The binder covered a largely helical face of a DUF3231 family protein from Priestia. A strip of aromatic and aliphatic side chains ran along this surface, bordered by acidic and polar groups.

The target sequence: MHKEAPKLYDNGFDIMFVRLIKEISIGIHTLNLTMSYRKDLREIFRELSIVTQKYFDFCTEYLIERGLIPKSPFVDPIKSVEFVKDASYLGVLNPIKGKRPLNTVEMAHIYHAIESNMMGMQMIFGFAQCAENKEVGKFFSKGGELAKRMIKELGNFF

The starting design, an 89-residue minibinder: QKKRERYRERYKKYLELFLRFARGFKKNLEKQIKKAEVLIKAYDDDDDDDDDDDDARRNLLKRMLVHFKRRKKQLKEFEDEAIERLKKQ

This is the structural model for those sequences.
Amino acid sequence: MHKEAPKLYDNGFDIMFVRLIKEISIGIHTLNLTMSYRKDLREIFRELSIVTQKYFDFCTEYLIERGLIPKSPFVDPIKSVEFVKDASYLGVLNPIKGKRPLNTVEMAHIYHAIESNMMGMQMIFGFAQCAENKEVGKFFSKGGELAKRMIKELGNFF
Amino acid sequence: QKKRERYRERYKKYLELFLRFARGFKKNLEKQIKKAEVLIKAYDDDDDDDDDDDDARRNLLKRMLVHFKRRKKQLKEFEDEAIERLKKQ
Repeated sequence: MHKEAPKLYDNGFDIMFVRLIKEISIGIHTLNLTMSYRKDLREIFRELSIVTQKYFDFCTEYLIERGLIPKSPFVDPIKSVEFVKDASYLGVLNPIKGKRPLNTVEMAHIYHAIESNMMGMQMIFGFAQCAENKEVGKFFSKGGELAKRMIKELGNFF
Repeated sequence: QKKRERYRERYKKYLELFLRFARGFKKNLEKQIKKAEVLIKAYDDDDDDDDDDDDARRNLLKRMLVHFKRRKKQLKEFEDEAIERLKKQ
């Protein structure tokens, strides 16, 4: 009966990979948050971190339920700590009581986040099409739609 | 029989997408590692290392860096496995 199913999904390879990607991404979003000086930019990286943690949790529970891997290394979020020692890293700071222009580091964060979500969207929709478990397929499809929304929100900064 | 062939085609496309993403994500992770290394160096170049708050921030960042490097190694393992599976198609 199960003579052609790919071992990848039966062994949880896709879910293990997605879990690893999400684990790394939690750290990346946290680092980007601590290096962002505009409040609205920090808020979007905070949202990305929260959503990424939810997907990490789903992958973790899925693996636990199937007895594949008991898993624990959750990277603690970096505290909101100022890592830049002087203002020259920010570029020229205007003492304006409103939004300031993005600096080059912040622009790079947004650009890289857009690229990651564009590539991740293609991959996750592909996983959805290949998923044998319908619940996993739906989960991946929802992840793809979320990536599409994040691309739009991040693109609004330009 | 036709179902098998469609499944194999989807699996091959999946592996190709998997590899493209894994390589691009690894590049992004390398950039994040470099960011972390620059921040750590800025703390180390400050000779006044007696500030307890700076020590705590530096140590958290160093642990984060170790984590990124370890996970980069794991990412390579997934990439290699996907390459091997693709060869079998």

The binder laid two helices along the strip. From the first, Phe18, Phe21 and Phe25 covered the target's Phe17, Ile21, Ile24 and their neighbors. From the second, Phe68 met target Gly27 and Ile28, while Phe78 lay against target Phe13, Met16, Phe17 and Leu20. All structures and binding changes here came from a computer model's assessment of each interface, not from measurement. Each mutant was built on the best design so far, called the baseline, and compared with it.

## Mutant 1: the middle of helix 1

A22S+F25L+N28D was expected to reduce affinity sharply. In the baseline, Ala22 touched target Phe17, Phe25 covered target Ile21 and Ile24, and Asn28 hydrogen-bonded to target Ser116. The mutant could not be placed reliably, so its contacts were unknown. Added polarity, a smaller hydrophobic side chain and a new charge were all plausible costs.

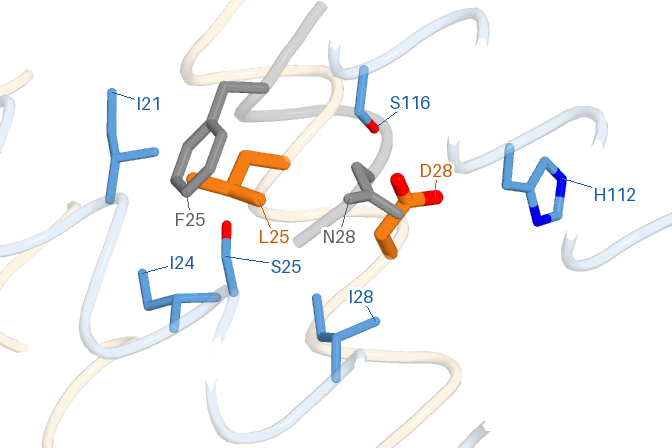
F25L and N28D near target Ile21, Ile24 and Ser116, with old side chains in gray, new ones in orange and target residues in blue. Only one of the repeated predictions is pictured each time, with dashes for its possible hydrogen bonds; some don't hold up in repeat predictions, and the text doesn't count them.

## Mutant 2: positions 25 and 81

F25L+E81Q also came out far behind in the prediction, again without a trustworthy pose. Glu81, on helix 2, had rested against target Phe13, and glutamine preserved its size while removing its charge. Suspicion fell on the shared F25L, since leucine offers the target's isoleucines less surface than a ring, but that replacement was not isolated.

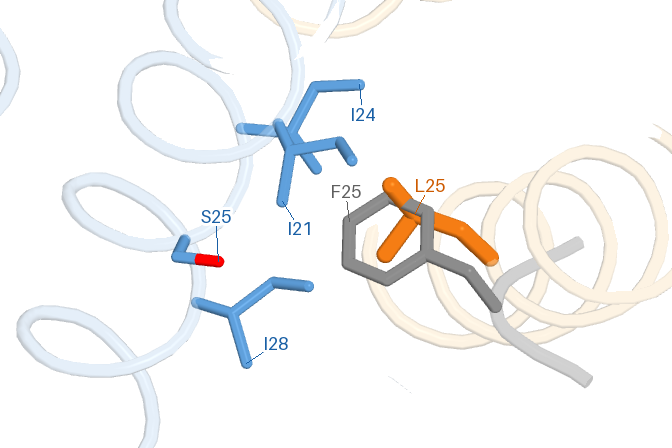
F25L beside target Ile21, Ile24 and Ile28.

## Mutant 3: the far end of helix 1

K31R+K35R+L39V left predicted affinity essentially unchanged. Arg31 lay against target His112, which the lysine had only grazed. Arg35 kept the hydrogen bonds to target Asn32 and His109, but neither it nor the shorter Val39 maintained the packing on target Met35. Gains and losses may have canceled, and the starting design remained the baseline.

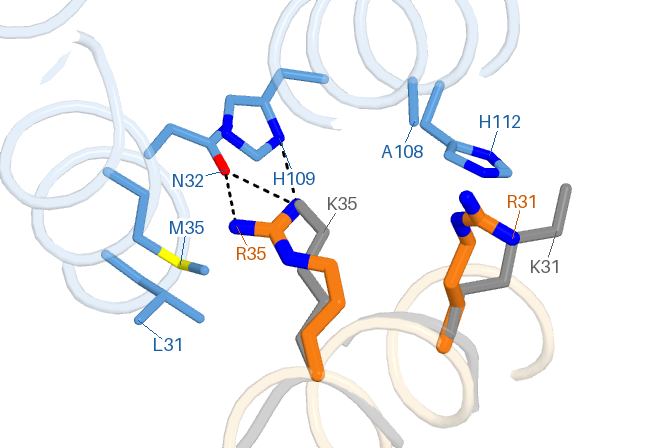
K35R and K31R among target Leu31, Asn32, Met35, His109 and His112.

## Mutant 4: three sites along helix 1

R10Q+F21G+Y43L was predicted to impair binding. Binder Arg10 had hydrogen-bonded to the backbone of target Gln129, whereas Tyr43 had made no consistent contact. Phe21 had bridged target Phe17, Ile21, Met119, Gly120 and Met123. No dependable pose emerged, but F21G was the likeliest cause, since glycine removes the whole ring and favors helices poorly.

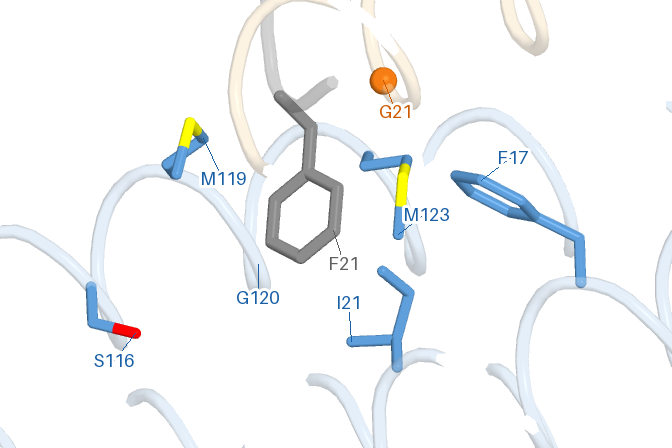
F21G amid target Phe17, Ile21, Met119, Gly120 and Met123.

## Mutant 5: position 18

With F18I alone, predicted affinity was lower. Isoleucine touched the same target residues as the ring had, Phe13, Phe17 and Phe127, but the binder shifted. Its Arg10, Leu15 and Leu17 picked up target Cys130, Phe13 and Gly126, respectively. Meanwhile its Phe21 left target Ile21 and Gly120, and its Phe25 left target Ile24. The gains apparently did not repay those losses in this setting.

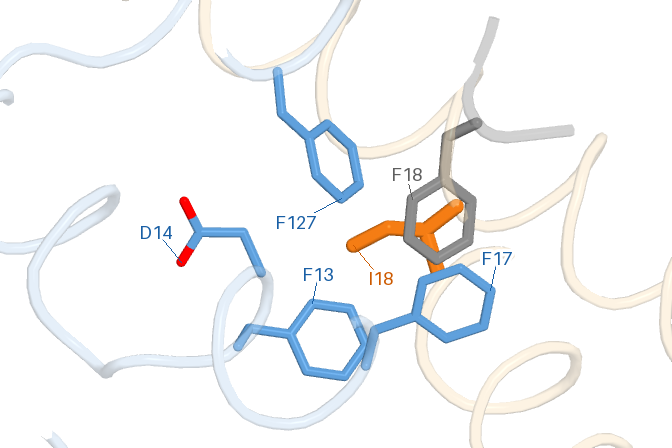
F18I facing target Phe13, Asp14, Phe17 and Phe127.

## Mutant 6: positions 14, 61 and 71

Y14R+L61Y+R71E was expected to enhance affinity, and it became the baseline. Arg14 turned the tyrosine's hydrogen bond with target Asp14 into a salt bridge while still lying against target Phe127 and Cys130. Arginine suits such a boundary, with a hydrocarbon stem for packing and a charged tip for the acid. Where Leu61 had only brushed target Leu31, Tyr61 packed against it and Thr34, and hydrogen-bonded to the threonine.

R71E looked less favorable on paper, exchanging a salt bridge with target Glu23 for a like charge beside it. However, Glu71 kept its packing on target Leu20 and Ile24, and binder Arg70 took over the bridge. The benefit could not be assigned to any one replacement.

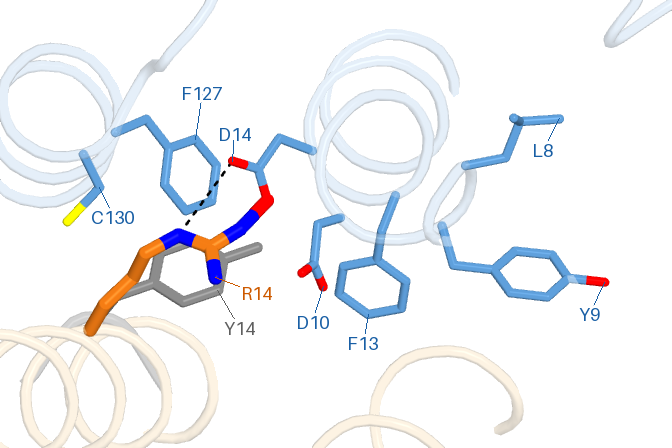
Y14R near target Asp14, Phe127 and Cys130.

## Mutant 7: position 85

R85I was predicted to be harmful. In the baseline, Arg85, late in helix 2, paired with target Asp10 and lay on target Phe13. Isoleucine made no lasting contact, and a new salt bridge from binder Arg70 to target Asp76 did not compensate. The site appeared to favor both reach and positive charge.

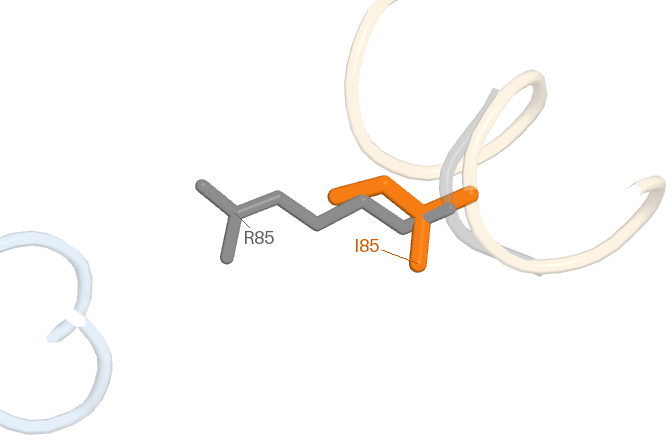
R85I with the old binder laid onto the new pose, and no target residue near enough to draw.

## Mutant 8: positions 36, 68 and 71

A36T+F68L+E71K came out behind in the prediction, even though Lys71 restored a salt bridge to target Glu23. Leu68 lost the ring's contacts with target Gly27 and Ile28 and only grazed Ile24. Thr36 added little more than a brush with target Leu31, and binder Lys35 and Tyr61 both lost contacts. Glycine leaves a hollow in a helical surface, which phenylalanine may have filled better than leucine.

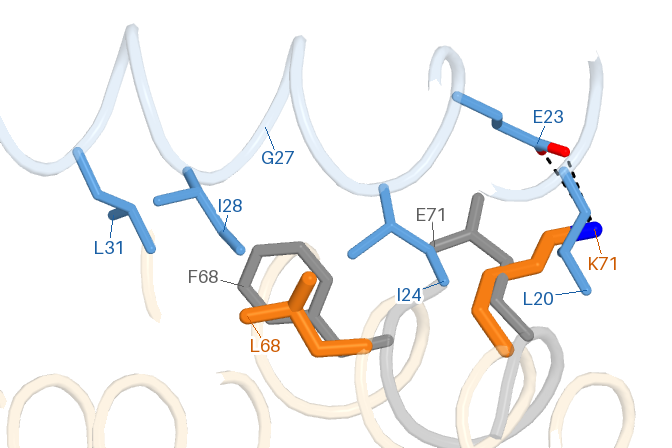
E71K and F68L opposite target Glu23, Ile24, Gly27 and Ile28.

## Mutant 9: positions 17, 25 and 71

Predicted affinity was much lower for L17N+F25L+E71Y. Asn17 gave up the leucine's contact with target Met123, and Leu25 held target Ile24 but no longer Ile21. Tyr71 hydrogen-bonded to target Glu23 but left Leu20, while binder Leu75 came off target Phe17. The loss of hydrophobic cover probably outweighed any relief of charge repulsion.

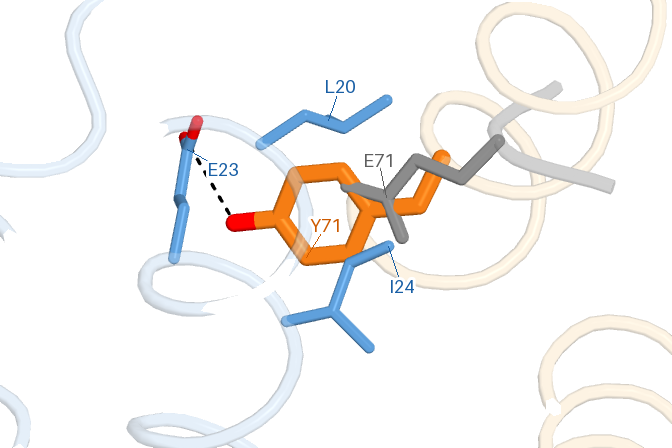
E71Y beside target Leu20, Glu23 and Ile24.

## Mutant 10: the end of helix 2

A82F+R85M was predicted to impair binding severely, and the model found no convincing placement for it. Binder Ala82 had sat at the edge of contact with target Phe13, so a ring there may have been too bulky. Methionine kept much of Arg85's length but could not form its salt bridge with target Asp10.

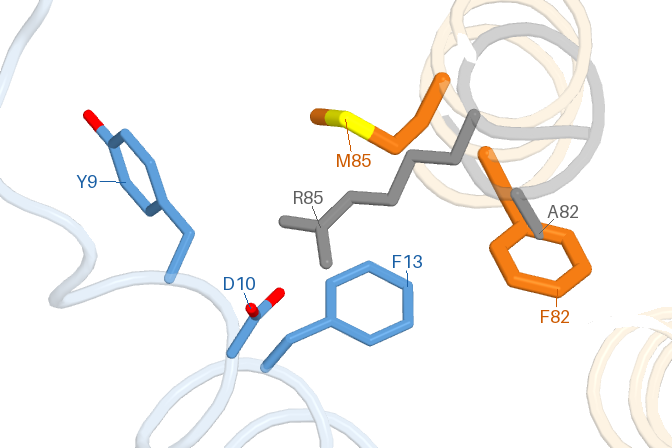
R85M and A82F near target Asp10 and Phe13, with the mutant laid onto the earlier design's pose.

## Mutant 11: positions 74 and 78

Q74N+F78M was expected to reduce affinity greatly. Yet Asn74 still touched target Leu20, Met78 retained the ring's partners (target Phe13, Met16, Phe17 and Leu20), and binder Tyr7 gained target Glu132. The contacts did not explain the drop. Possibly a flexible methionine fitted this aromatic patch less snugly than a flat ring.

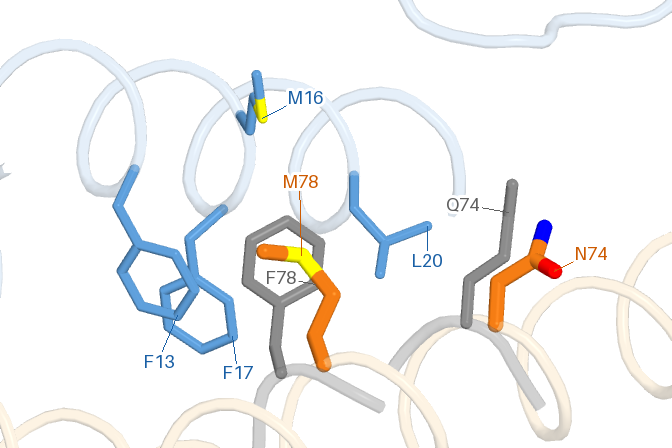
F78M and Q74N against target Phe13, Met16, Phe17 and Leu20.

## Mutant 12: position 18 again

F18I, now made alongside Y14R+L61Y+R71E, came out far ahead in the prediction and was carried forward. As before, Ile18 kept target Phe13, Phe17 and Phe127, and binder Phe21 and Phe25 shed the same contacts. This time, however, binder Tyr7 and Arg10 reached target Glu132, with Arg10 forming a salt bridge.

In the new baseline, binder Arg14 also paired with target Glu132 as well as Asp14, and hydrogen-bonded to the backbone of target Tyr9 and Cys130. The smaller side chain may have let this end of the helix settle against the acids, an arrangement more useful once position 14 was positively charged.

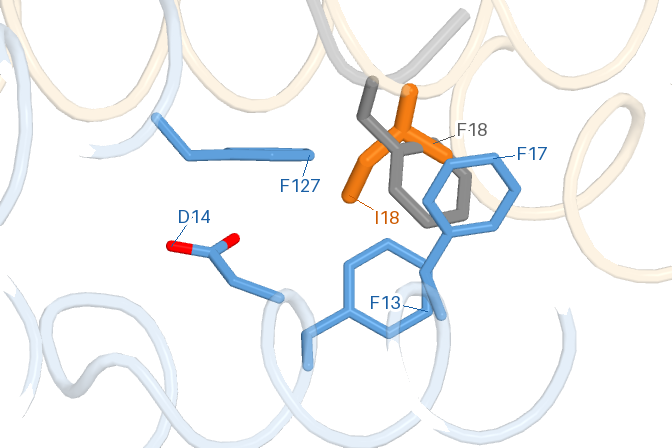
F18I near target Phe13, Phe17 and Phe127, with the old binder laid onto the new pose.

## Mutant 13: positions 15 and 17

L15M+L17F was predicted to be harmful. Met15 kept the leucine's contact with target Phe13, but Phe17 of the binder touched only target Gly126, losing Phe127. Binder Arg14 lost its hydrogen bond to the Cys130 backbone of the target, and Arg10 its packing on target Glu132. Although binder Phe21 and Phe25 regained some earlier contacts, the larger ring may have unseated the arginines.

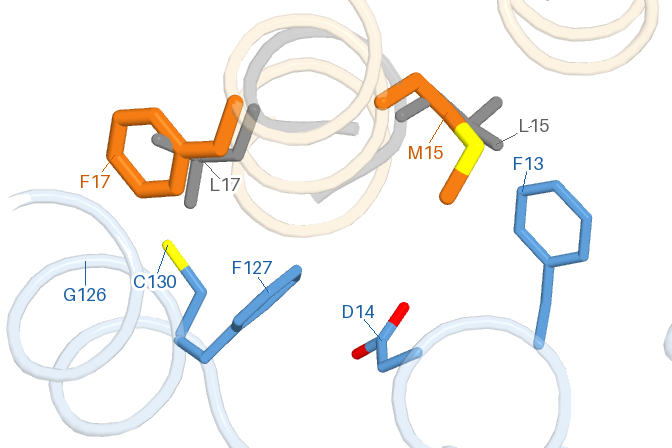
L17F and L15M near target Phe13, Gly126, Phe127 and Cys130.

## Mutant 14: positions 14 and 85

For R14H+R85E, predicted affinity fell steeply. His14 still packed on target Asp14, Phe127 and Cys130, but the arginine's salt bridges and backbone hydrogen bonds vanished, and binder Arg10 let go of target Glu132. Glu85 left target Phe13 and merely grazed target Lys3. Both replacements removed positive charge from an acidic neighborhood, a likely reason for the decline.

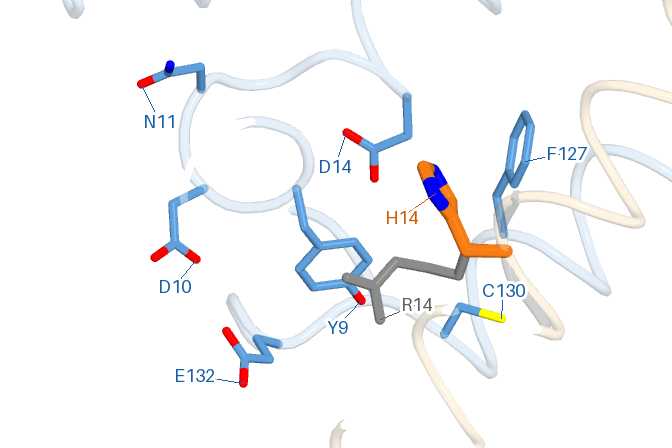
R14H among target Tyr9, Asp14, Phe127, Cys130 and Glu132.

## Mutant 15: positions 24, 53 and 64

G24Y+D53I+M64H was predicted to be harmless but no help, so the baseline stood. Tyr24 packed on target Met119, which the glycine had scarcely reached, and His64 added target Gly27 to the methionine's Thr30 and Leu31. Ile53 lost the aspartate's faint contacts with target Leu90 and Leu93. The extra packing may have been offset by losing the bonds from binder Asn28 to target Ser116 and from binder Lys31 to target Glu115.

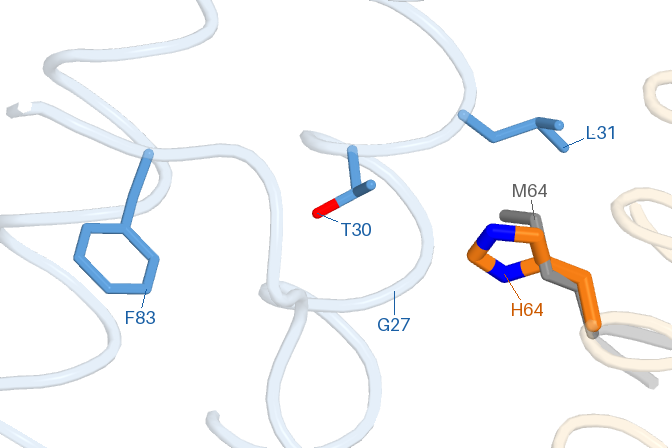
M64H facing target Gly27, Thr30 and Leu31.

## Mutant 16: positions 31 and 64

K31R+M64L was predicted to improve binding, and both replacements were kept. Arg31 preserved the lysine's salt bridge with target Glu115 and added packing on target His112, consistent with its broad, flat tip. Leu64 traded target Thr30 for Gly27 while keeping Leu31. Binder Arg10 and Arg14 gave up a little contact elsewhere. K31R had also been part of a neutral mutant, so its own contribution remained uncertain.

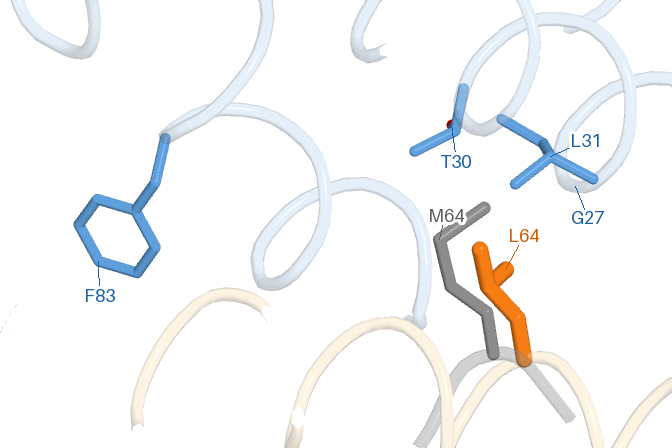
M64L facing target Gly27, Thr30 and Leu31.

## Mutant 17: positions 21, 32 and 82

F21Y+Q32R+A82R was expected to weaken affinity considerably, and it yielded no reliable pose. Binder Phe21 had nestled among target Phe17, Met119, Gln122 and Met123, where a hydroxyl might have been buried without a partner. The arginines put bulk and charge where Gln32 had met target Ile28 and Ala82 had skirted target Phe13. Any of these could have been responsible.

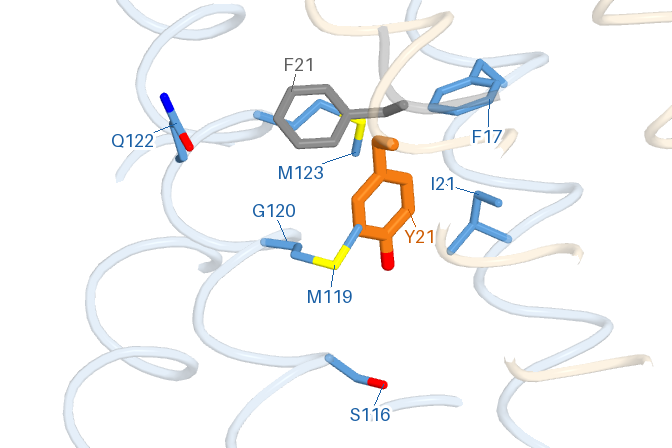
F21Y amid target Phe17, Met119, Gln122 and Met123.

## The final design

The best design was mutant 16, which carried Y14R+F18I+K31R+L61Y+M64L+R71E. It came out far ahead of the start in the prediction, with a confidently modelled interface.

Its sequence: QKKRERYRERYKKRLELILRFARGFKKNLERQIKKAEVLIKAYDDDDDDDDDDDDARRNLYKRLLVHFKREKKQLKEFEDEAIERLKKQ

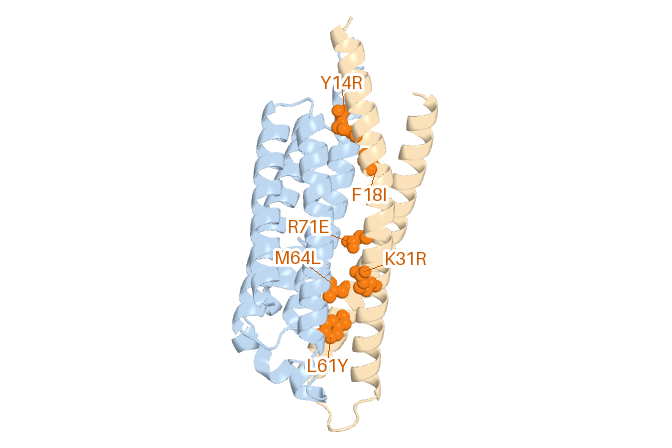
The final complex, with the target in pale blue, the binder in pale orange and side chains that differ from the start as orange spheres.

The predictions favored a hydrophobic center carried by binder Phe21, Phe25, Phe68 and Phe78, over the strip from target Phe13 to Ile28 and the neighboring Met119 and Met123. Every mutant that changed one of those rings fell behind, although each carried other replacements too. Leucine at binder positions 17 and 64 and tyrosine at 61 extended the packing. Position 18 depended on context, with isoleucine preferred only after Y14R+L61Y+R71E was in place.

At the rim, the predictions favored long, positive side chains: binder Arg10 and Arg14 for target Glu132 and Asp14, Arg31 for target Glu115 and His112, and Arg85 beside target Phe13. Binder Asn28 and Lys35 supplied hydrogen bonds, and with Arg70 paired to target Glu23, position 71 did not need a positive charge. The changes to avoid, on this computed evidence, were shrinking the four central rings or making them polar, removing the arginines at 14 and 85, and adding bulk at 82.